Side-chain replacements in an antibody against a lipoyl-binding domain-containing protein

The target was a lipoyl-binding domain-containing protein from Candidatus Acetothermia bacterium.

Target sequence: MSEENDKYLHLPDLGEVDEVTIVEWLKGEGESFAVGDDLVEVETEKTTFIVDAPAAGRIERILRRAGEKACTGDRLAELTSQL

Starting antibody Fv, with the heavy and light chains each numbered sequentially: VH: QVQLQESGPGLVKPSETLSLTCTVSGGSSIISSSTLGWIRQPPGKGLEWIGSIYYIEFTLYNPSLKSRVTISVDTSKNQFSLKMNSMTAADTAVYYCARRDWPVRDLSTGEVIGDNDYWGQGTLVTVSS VL: QSALTQPPSVSGAPGQRVAISCTGSSANIGAGSRVHWYQQLPRTAPKLLIYGNSNRPSGVPDRFSGSQSGTSASLVITGLQPEDEADYFCQSGDIILDMLVFGTGTKVTVL

The two are predicted to dock like this:
Amino acid sequence: MSEENDKYLHLPDLGEVDEVTIVEWLKGEGESFAVGDDLVEVETEKTTFIVDAPAAGRIERILRRAGEKACTGDRLAELTSQL
Amino acid sequence: QVQLQESGPGLVKPSETLSLTCTVSGGSSIISSSTLGWIRQPPGKGLEWIGSIYYIEFTLYNPSLKSRVTISVDTSKNQFSLKMNSMTAADTAVYYCARRDWPVRDLSTGEVIGDNDYWGQGTLVTVSS
Amino acid sequence: QSALTQPPSVSGAPGQRVAISCTGSSANIGAGSRVHWYQQLPRTAPKLLIYGNSNRPSGVPDRFSGSQSGTSASLVITGLQPEDEADYFCQSGDIILDMLVFGTGTKVTVL
């Protein structure tokens, strides 16, 4: 993986949706996660989605908090390797 | 309704490469919020995760298989595939493709929308000379 | 060896309650990785039964319930029906192995 993807969780490309609002973090700062774990719920005009983890890691710092907006590719959190 | 179907050879010779394709039909195309995976099950035994693709870009493989496995996706064809090199008799199993969409909640009702976990019927792959 | 251990079999009469344990470790369930449960009827593909520890997908009867505590998870079937006779697998992520892991599987027999 690239250095950027190792350091940050990005909002993935949601296809027809470009902007979301952060609803709730399901993992907090300092919390570890495994691949497939639910990390953050985001909201579009009609639905919400839960962004899951593509690899194990740990949240060091949340960069977009509940109520804030994010666009595709924006950094949502700063990560550190658990390993 | 989304449906998955595995296709490929049912018989593979030892040391050769298995190539399977999963075709997604009957509903929404493969999307970035889908996790696409391959799981196998030796006859009469349990399930073994082979690997998955996250966000159509990031692949992760079972460490015990990683050196000989490649999973890829072709969104224009609504397909994803498995290649597994150096097949042996121990690789004889039913191979499943699977897709898991992110849980999606309808804001007006608060309920989770529909099914978001889909499996193919499975295809038996026998490794024999 | 599987990272998640289940009893090989459990049984109950129709209408009874059965519980299936899924024992993990601090690397998976104990690290907060969510547990999913799959039902596999004979000669069919697995079907998601419970996700995220305790949520039921649409169409799954409320007699199926899941829970998680510590390093373990449990699937409970109340009001056991003949059609519940199947194999059941738990599944979690593992932060040390960096992979998805399935439980060893449990065969439920309806007497």
């Amino acid at each position: 993986m690239s250095e950027e993807n190792d350091k940050y969780l990005h909002l993935p490309d949601l296809g027809e949706v470009d902007e979301v609002t952060i609803v709730e973090w399901l993992k907090g700062e300092g919390e570890s996660f495994a691949v497939g774990d639910d990390l953050v719920e985001v909201e579009t005009e009609k639905t919400t989605f839960i962004v899951d983890a593509p690899a194990a890691g740990r949240i060091e710092r949340i960069l977009r908090r509940a109520g804030e907006k994010a666009c595709t590719g924006d950094r949502l959190a700063e990560l550190t390797s658990q390993l | 309704q989304v449906q998955l179907q595995e296709s490929g050879p049912g018989l593979v010779k030892p040391s050769e490469t298995l190539s399977l394709t999963c075709t997604v039909s009957g509903g929404s195309s493969i999307i970035s919020s889908s996790t696409l995976g391959w799981i196998r099950q030796p006859p009469g035994k349990g399930l073994e995760w082979i690997g998955s693709i996250y966000y159509i870009e990031f692949t992760l493989y079972n460490p015990s298989l990683k050196s000989r496995v490649t999973i890829s996706v072709d969104t224009s064809k609504n397909q994803f595939s498995l290649k597994m090199n150096s097949m042996t008799a121990a690789d004889t199993a039913v191979y499943y493709c699977a897709r898991r969409d992110w849980p999606v909640r309808d804001l007006s009702t608060g309920e989770v929308i529909g099914d978001n976990d889909y499996w193919g019927q499975g295809t038996l792959v026998t490794v024999s000379s | 060896q599987s990272a998640l251990t289940q009893p090989p079999s459990v049984s109950g009469a129709p209408g009874q309650r059965v519980a299936i344990s899924c024992t993990g470790s601090s690397a998976n369930i104990g690290a907060g990785s969510r547990v999913h449960w799959y039902q596999q009827l004979p000669r069919t593909a697995p079907k998601l039964l419970i996700y995220g520890n305790s949520n039921r997908p649409s169409g799954v009867p409320d007699r199926f319930s899941g829970s998680q505590s510590g390093t373990s998870a449990s699937l409970v079937i109340t009001g056991l029906q003949p059609e519940d006779e199947a194999d059941y697998f738990c599944q979690s992520g593992d932060i040390i192995l960096d992979m998805l892991v399935f439980g060893t599987g449990t065969k439920v027999t309806v007497l």

None of these antibodies was made or assayed, so every structure and binding effect below is a prediction.

The first mutant combined heavy L107A with light L100I, and its affinity was estimated to be close to that of the starting design. Alanine, in CDR-H3, gave up leucine's contact with target E43 but still met K46 and T47, and the hydrogen bond to the K46 backbone survived, as it needs no side chain. Isoleucine, in CDR-L3, rested against target V35 as leucine had. Heavy R105 also lost its salt bridge to target E41. Neither replacement was kept.

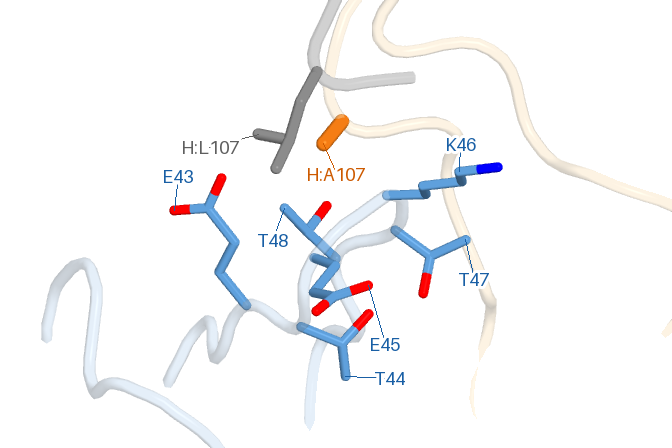
Heavy L107A beside target E43 to T48, with the old side chain in gray, the new one in orange and target residues in blue. Only one of the repeated predictions is pictured each time, with dashes for its possible hydrogen bonds; the text goes by what most predictions agree on, which may be fewer bonds.

Light I95P was predicted to lose affinity. The CDR-L3 isoleucine had lain against target F33 and A34, whereas the proline mutant could not be placed reliably on the target. Proline shortens the hydrophobic reach and restricts the backbone, and either effect may have mattered. Isoleucine stayed.

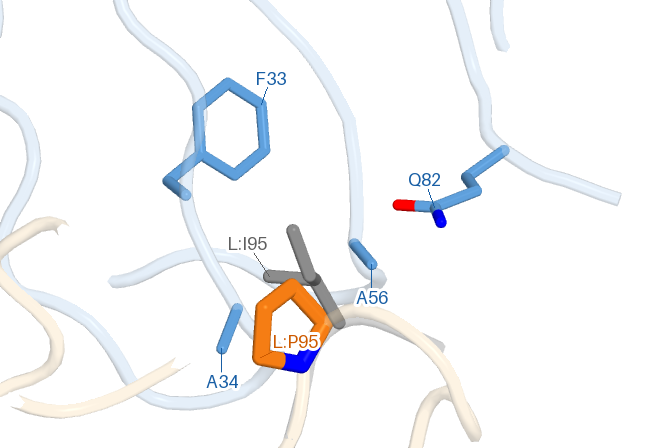
Light I95P near target F33, A34 and A56.

Heavy W102K was a large gain for predicted binding. The CDR-H3 tryptophan had covered target P12, L14, F49, I50 and V51 and hydrogen-bonded to D52. Lysine gave up that broad hydrophobic contact and formed salt bridges with target D38 and D52. A flexible, positive side chain apparently suited these neighboring carboxylates better than a bulky ring did. This mutant became the best design so far.

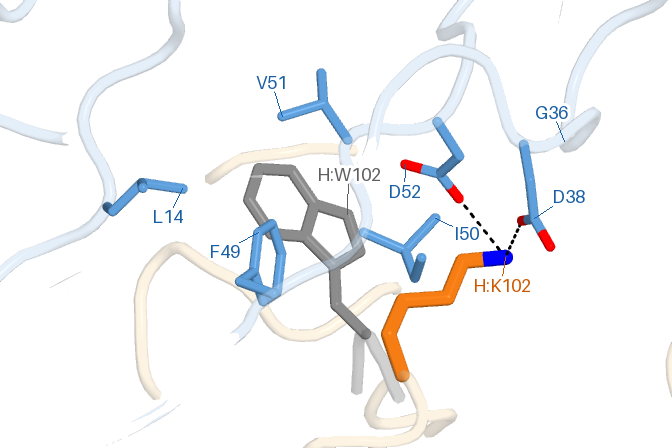
Heavy W102K with target D38, D52 and the nearby L14, F49, I50 and V51.

The light D94N mutant's affinity was estimated to be lower than that of the best design so far. Both residues only grazed target A34 from CDR-L3, and light D98 even picked up a contact with target A55. The contacts did not explain the loss, and aspartate was retained.

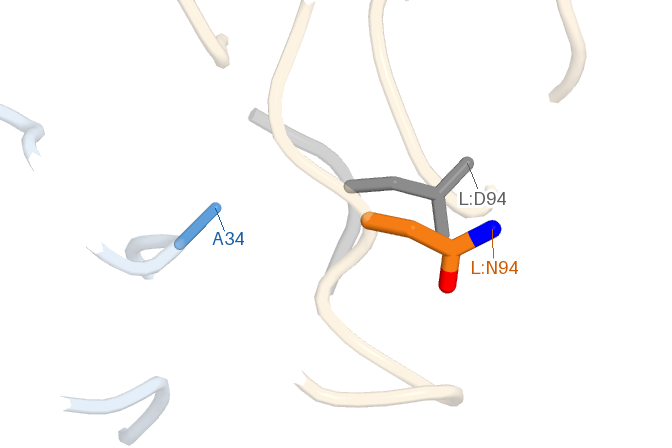
Light D94N next to target A34.

Heavy D106K was expected to leave affinity about where it was. Like aspartate, lysine only brushed target K46 and T47. This CDR-H3 side chain probably engaged the target too little for a reversal of charge to matter. The replacement was not adopted.

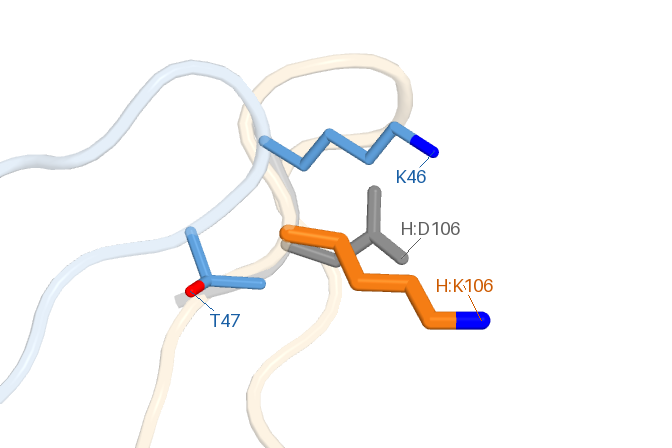
Heavy D106K alongside target K46 and T47.

Heavy T35K together with light S33H was a large loss for predicted binding. The CDR-H1 threonine had sat at the fringe of target D52, and the CDR-L1 serine had hydrogen-bonded to target D37. The mutant had no dependable modelled position on the target. Either larger side chain might have crowded the interface, but their effects could not be separated, and both were dropped.

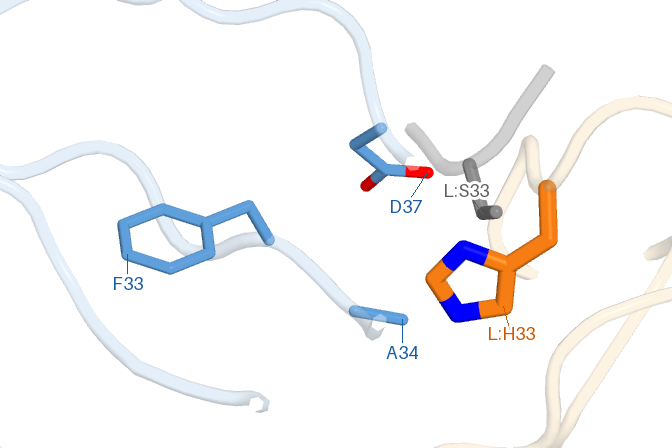
Light S33H near target F33, A34 and D37.

For heavy F58L, the estimated affinity fell below that of the best design so far. Both CDR-H2 side chains leaned on target P54. Aromatic faces stack well against proline rings, so leucine may have made a poorer version of the same contact. Phenylalanine remained.

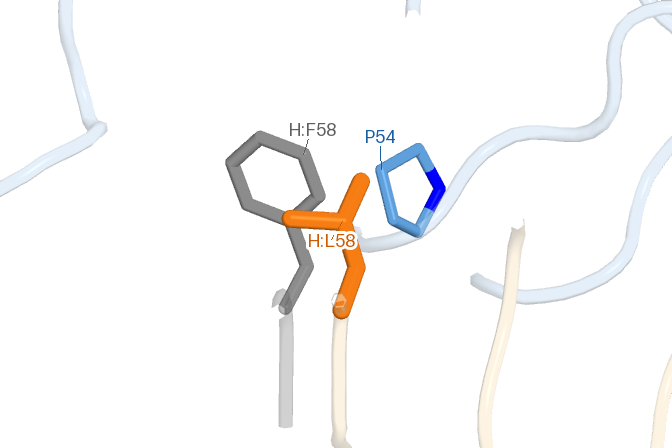
Heavy F58L against target P54.

The heavy S32K mutant was predicted to keep roughly the affinity of the best design so far. Serine, in CDR-H1, had hydrogen-bonded to the backbone of target D13, L14 and G15. Lysine instead lay along those residues and formed a salt bridge with D13. The new charge pair seemed only to repay the lost hydrogen bonds, and serine was left in place.

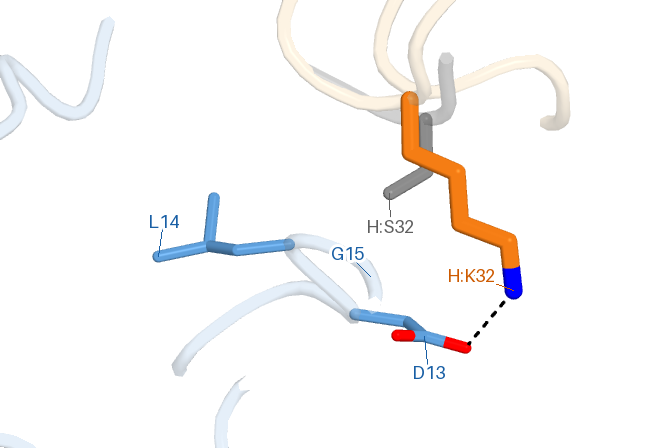
Heavy S32K beside target D13, L14 and G15.

Heavy I56R with light L100Y was a gain for predicted binding. The CDR-H2 isoleucine had made no lasting contact with the target, whereas arginine reached target D13 and formed a salt bridge. Tyrosine kept leucine's contact with target V35 and extended it to G36, where the lack of a side chain can let a ring come close. Elsewhere, heavy V104 gained contact with target T47, and heavy R105 lost a backbone hydrogen bond to target T48. Either replacement could have helped, and both were carried forward in the new best design so far.

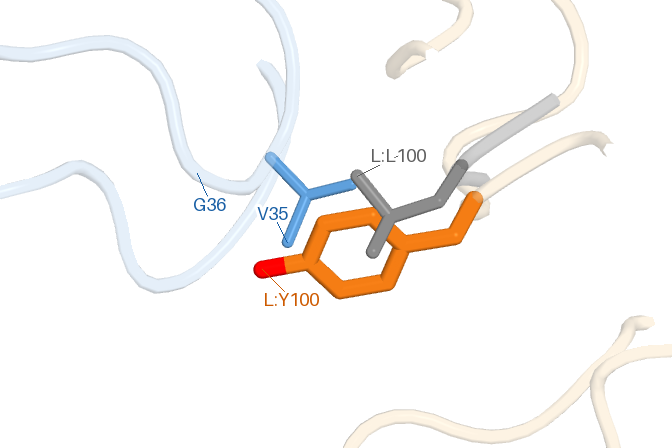
Light L100Y over target V35 and G36.

The mutant carrying heavy L60F and heavy P103M had an estimated affinity far below that of the best design so far. In CDR-H2, leucine had contacted target V35 and A55, while phenylalanine met P54 instead. In CDR-H3, methionine only skimmed the strand around target F49, much as proline had. Heavy Y55 gained contact with target L14, heavy K102 gained a backbone hydrogen bond to target I50, and heavy V104 moved from target T47 to E41. Losing leucine's fit may have been costly, but the pair left the cause uncertain. Neither replacement was retained.

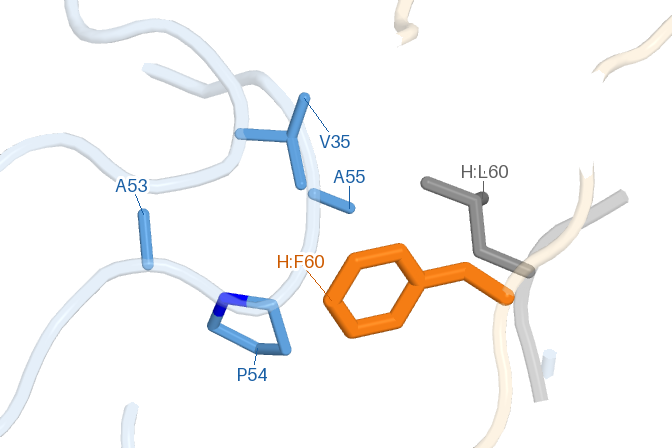
Heavy L60F near target V35, A53, P54 and A55.

Heavy V104F combined with heavy S108F was predicted to lose affinity. Phenylalanine at 104 contacted target T47 as valine had, and phenylalanine at 108 stayed as marginal to target K46 as serine had been. The two rings added bulk to CDR-H3 without finding new partners, though the contacts showed no clear cause for the loss. Both were discarded.

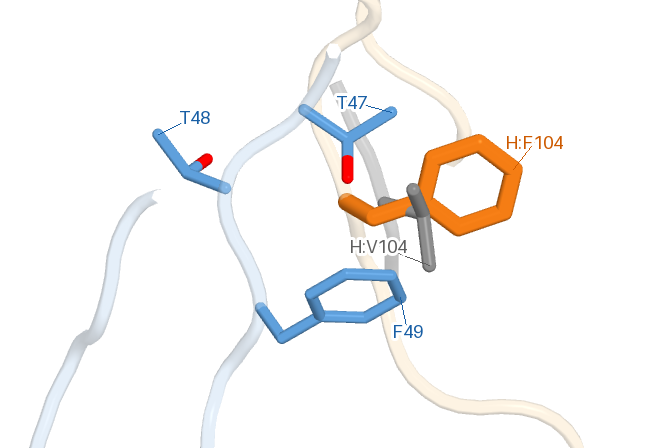
Heavy V104F beside target T47, T48 and F49.

Light Y100Q was a loss for predicted binding. Glutamine still touched target V35 and hydrogen-bonded to its backbone, but it no longer covered G36. This suggested that a broad ring was worth more on this nonpolar patch than an added hydrogen bond. Tyrosine was kept.

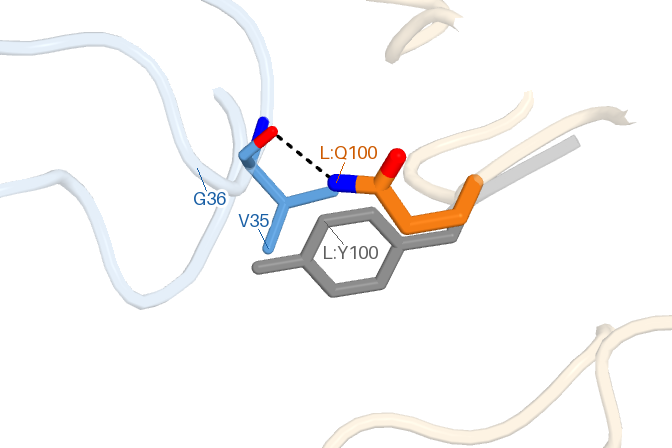
Light Y100Q at target V35 and G36.

With light R34N and light G93L, affinity was estimated to be much lower than that of the best design so far. The CDR-L1 arginine had made only slight contact with target D37, as had the CDR-L3 glycine with target A34 and V35. The mutant's placement on the target was too uncertain to read new contacts from. Removing a positive charge near an acidic loop could have hurt, as could forcing leucine into a glycine's space. Neither replacement went forward.

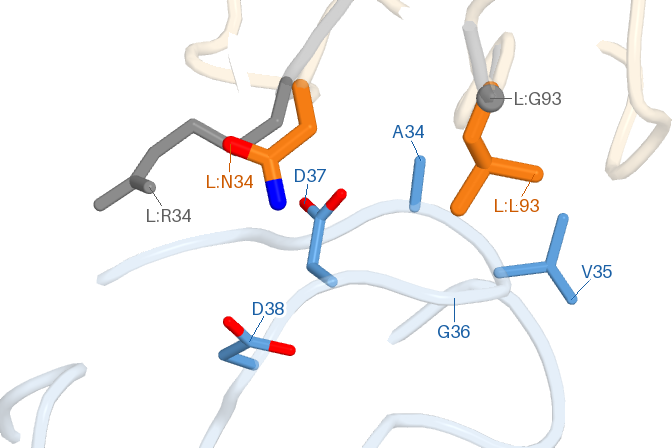
Light G93L and light R34N near target A34 to D38, with the mutant laid onto the earlier design's pose.

Heavy P103L was predicted to gain affinity. Proline had only grazed target T48, F49 and I50, whereas leucine settled against F49. Heavy Y55 also gained contact with target L14, and heavy R56 hydrogen-bonded to the backbone of target D13. The branched hydrophobic side chain probably fitted the target's phenylalanine well, something the earlier methionine had not done in its double mutant. This became the best design so far.

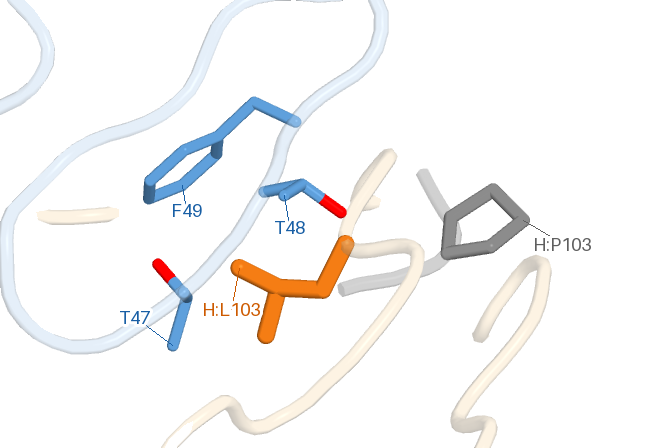
Heavy P103L beside target T47, T48 and F49.

Heavy Y54V was a loss for predicted binding. The CDR-H2 tyrosine had spanned target P12, D52 and P54 and hydrogen-bonded to the D52 backbone, while valine reached only P54. Heavy Y55 took up hydrogen bonds to target D52, but heavy R56 lost its bond to the target D13 backbone. The neighboring tyrosine apparently could not make up for the missing ring, and heavy Y54 was retained.

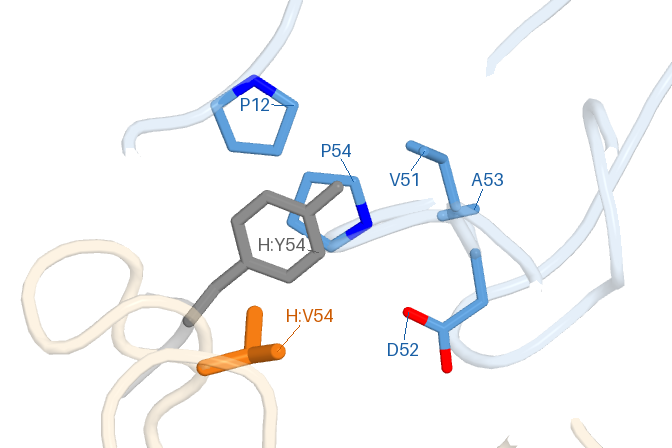
Heavy Y54V near target P12, D52 and P54.

The best design overall carried heavy I56R, W102K and P103L with light L100Y. It was predicted to bind far better than the starting antibody, and its interface was modelled with confidence.

Final sequence: VH: QVQLQESGPGLVKPSETLSLTCTVSGGSSIISSSTLGWIRQPPGKGLEWIGSIYYREFTLYNPSLKSRVTISVDTSKNQFSLKMNSMTAADTAVYYCARRDKLVRDLSTGEVIGDNDYWGQGTLVTVSS VL: QSALTQPPSVSGAPGQRVAISCTGSSANIGAGSRVHWYQQLPRTAPKLLIYGNSNRPSGVPDRFSGSQSGTSASLVITGLQPEDEADYFCQSGDIILDMYVFGTGTKVTVL

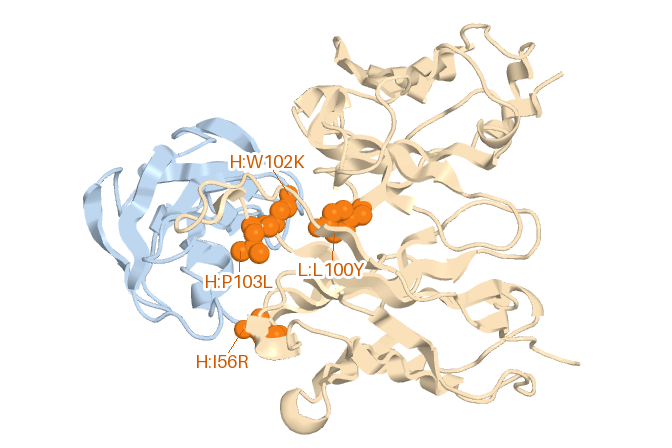
The whole final complex, with the target in pale blue, the antibody in pale orange and the side chains that differ from the start as orange spheres.

Against this target, the predictions favored positive side chains placed at particular aspartates. The clearest case was lysine at heavy 102, which in the final design paired with target D38 and lay against D52. Arginine at heavy 56, facing target D13, was favored as part of a pair. Charge alone was not enough, since lysine at heavy 32 or 106 brought no predicted gain.

On the nonpolar patches, the predictions favored aromatic rings at heavy 54 and 58 around target P54, tyrosine at light 100 over target V35 and G36, leucine at heavy 103 against target F49, and isoleucine at light 95 against target F33 and A34. The final design also relied on heavy L60 beside target V35 and A55, light S33 bonded to target D37, and backbone hydrogen bonds from CDR-H3 to target K46, T48 and I50.

The predictions argued against trading those rings for aliphatic or polar side chains, and against proline at light 95 or asparagine at light 94. They also disfavored the paired replacements that added bulk at heavy 35 and light 33, heavy 60 and 103, heavy 104 and 108, or light 93 alongside the removal of light R34, although no single position in those pairs could be blamed.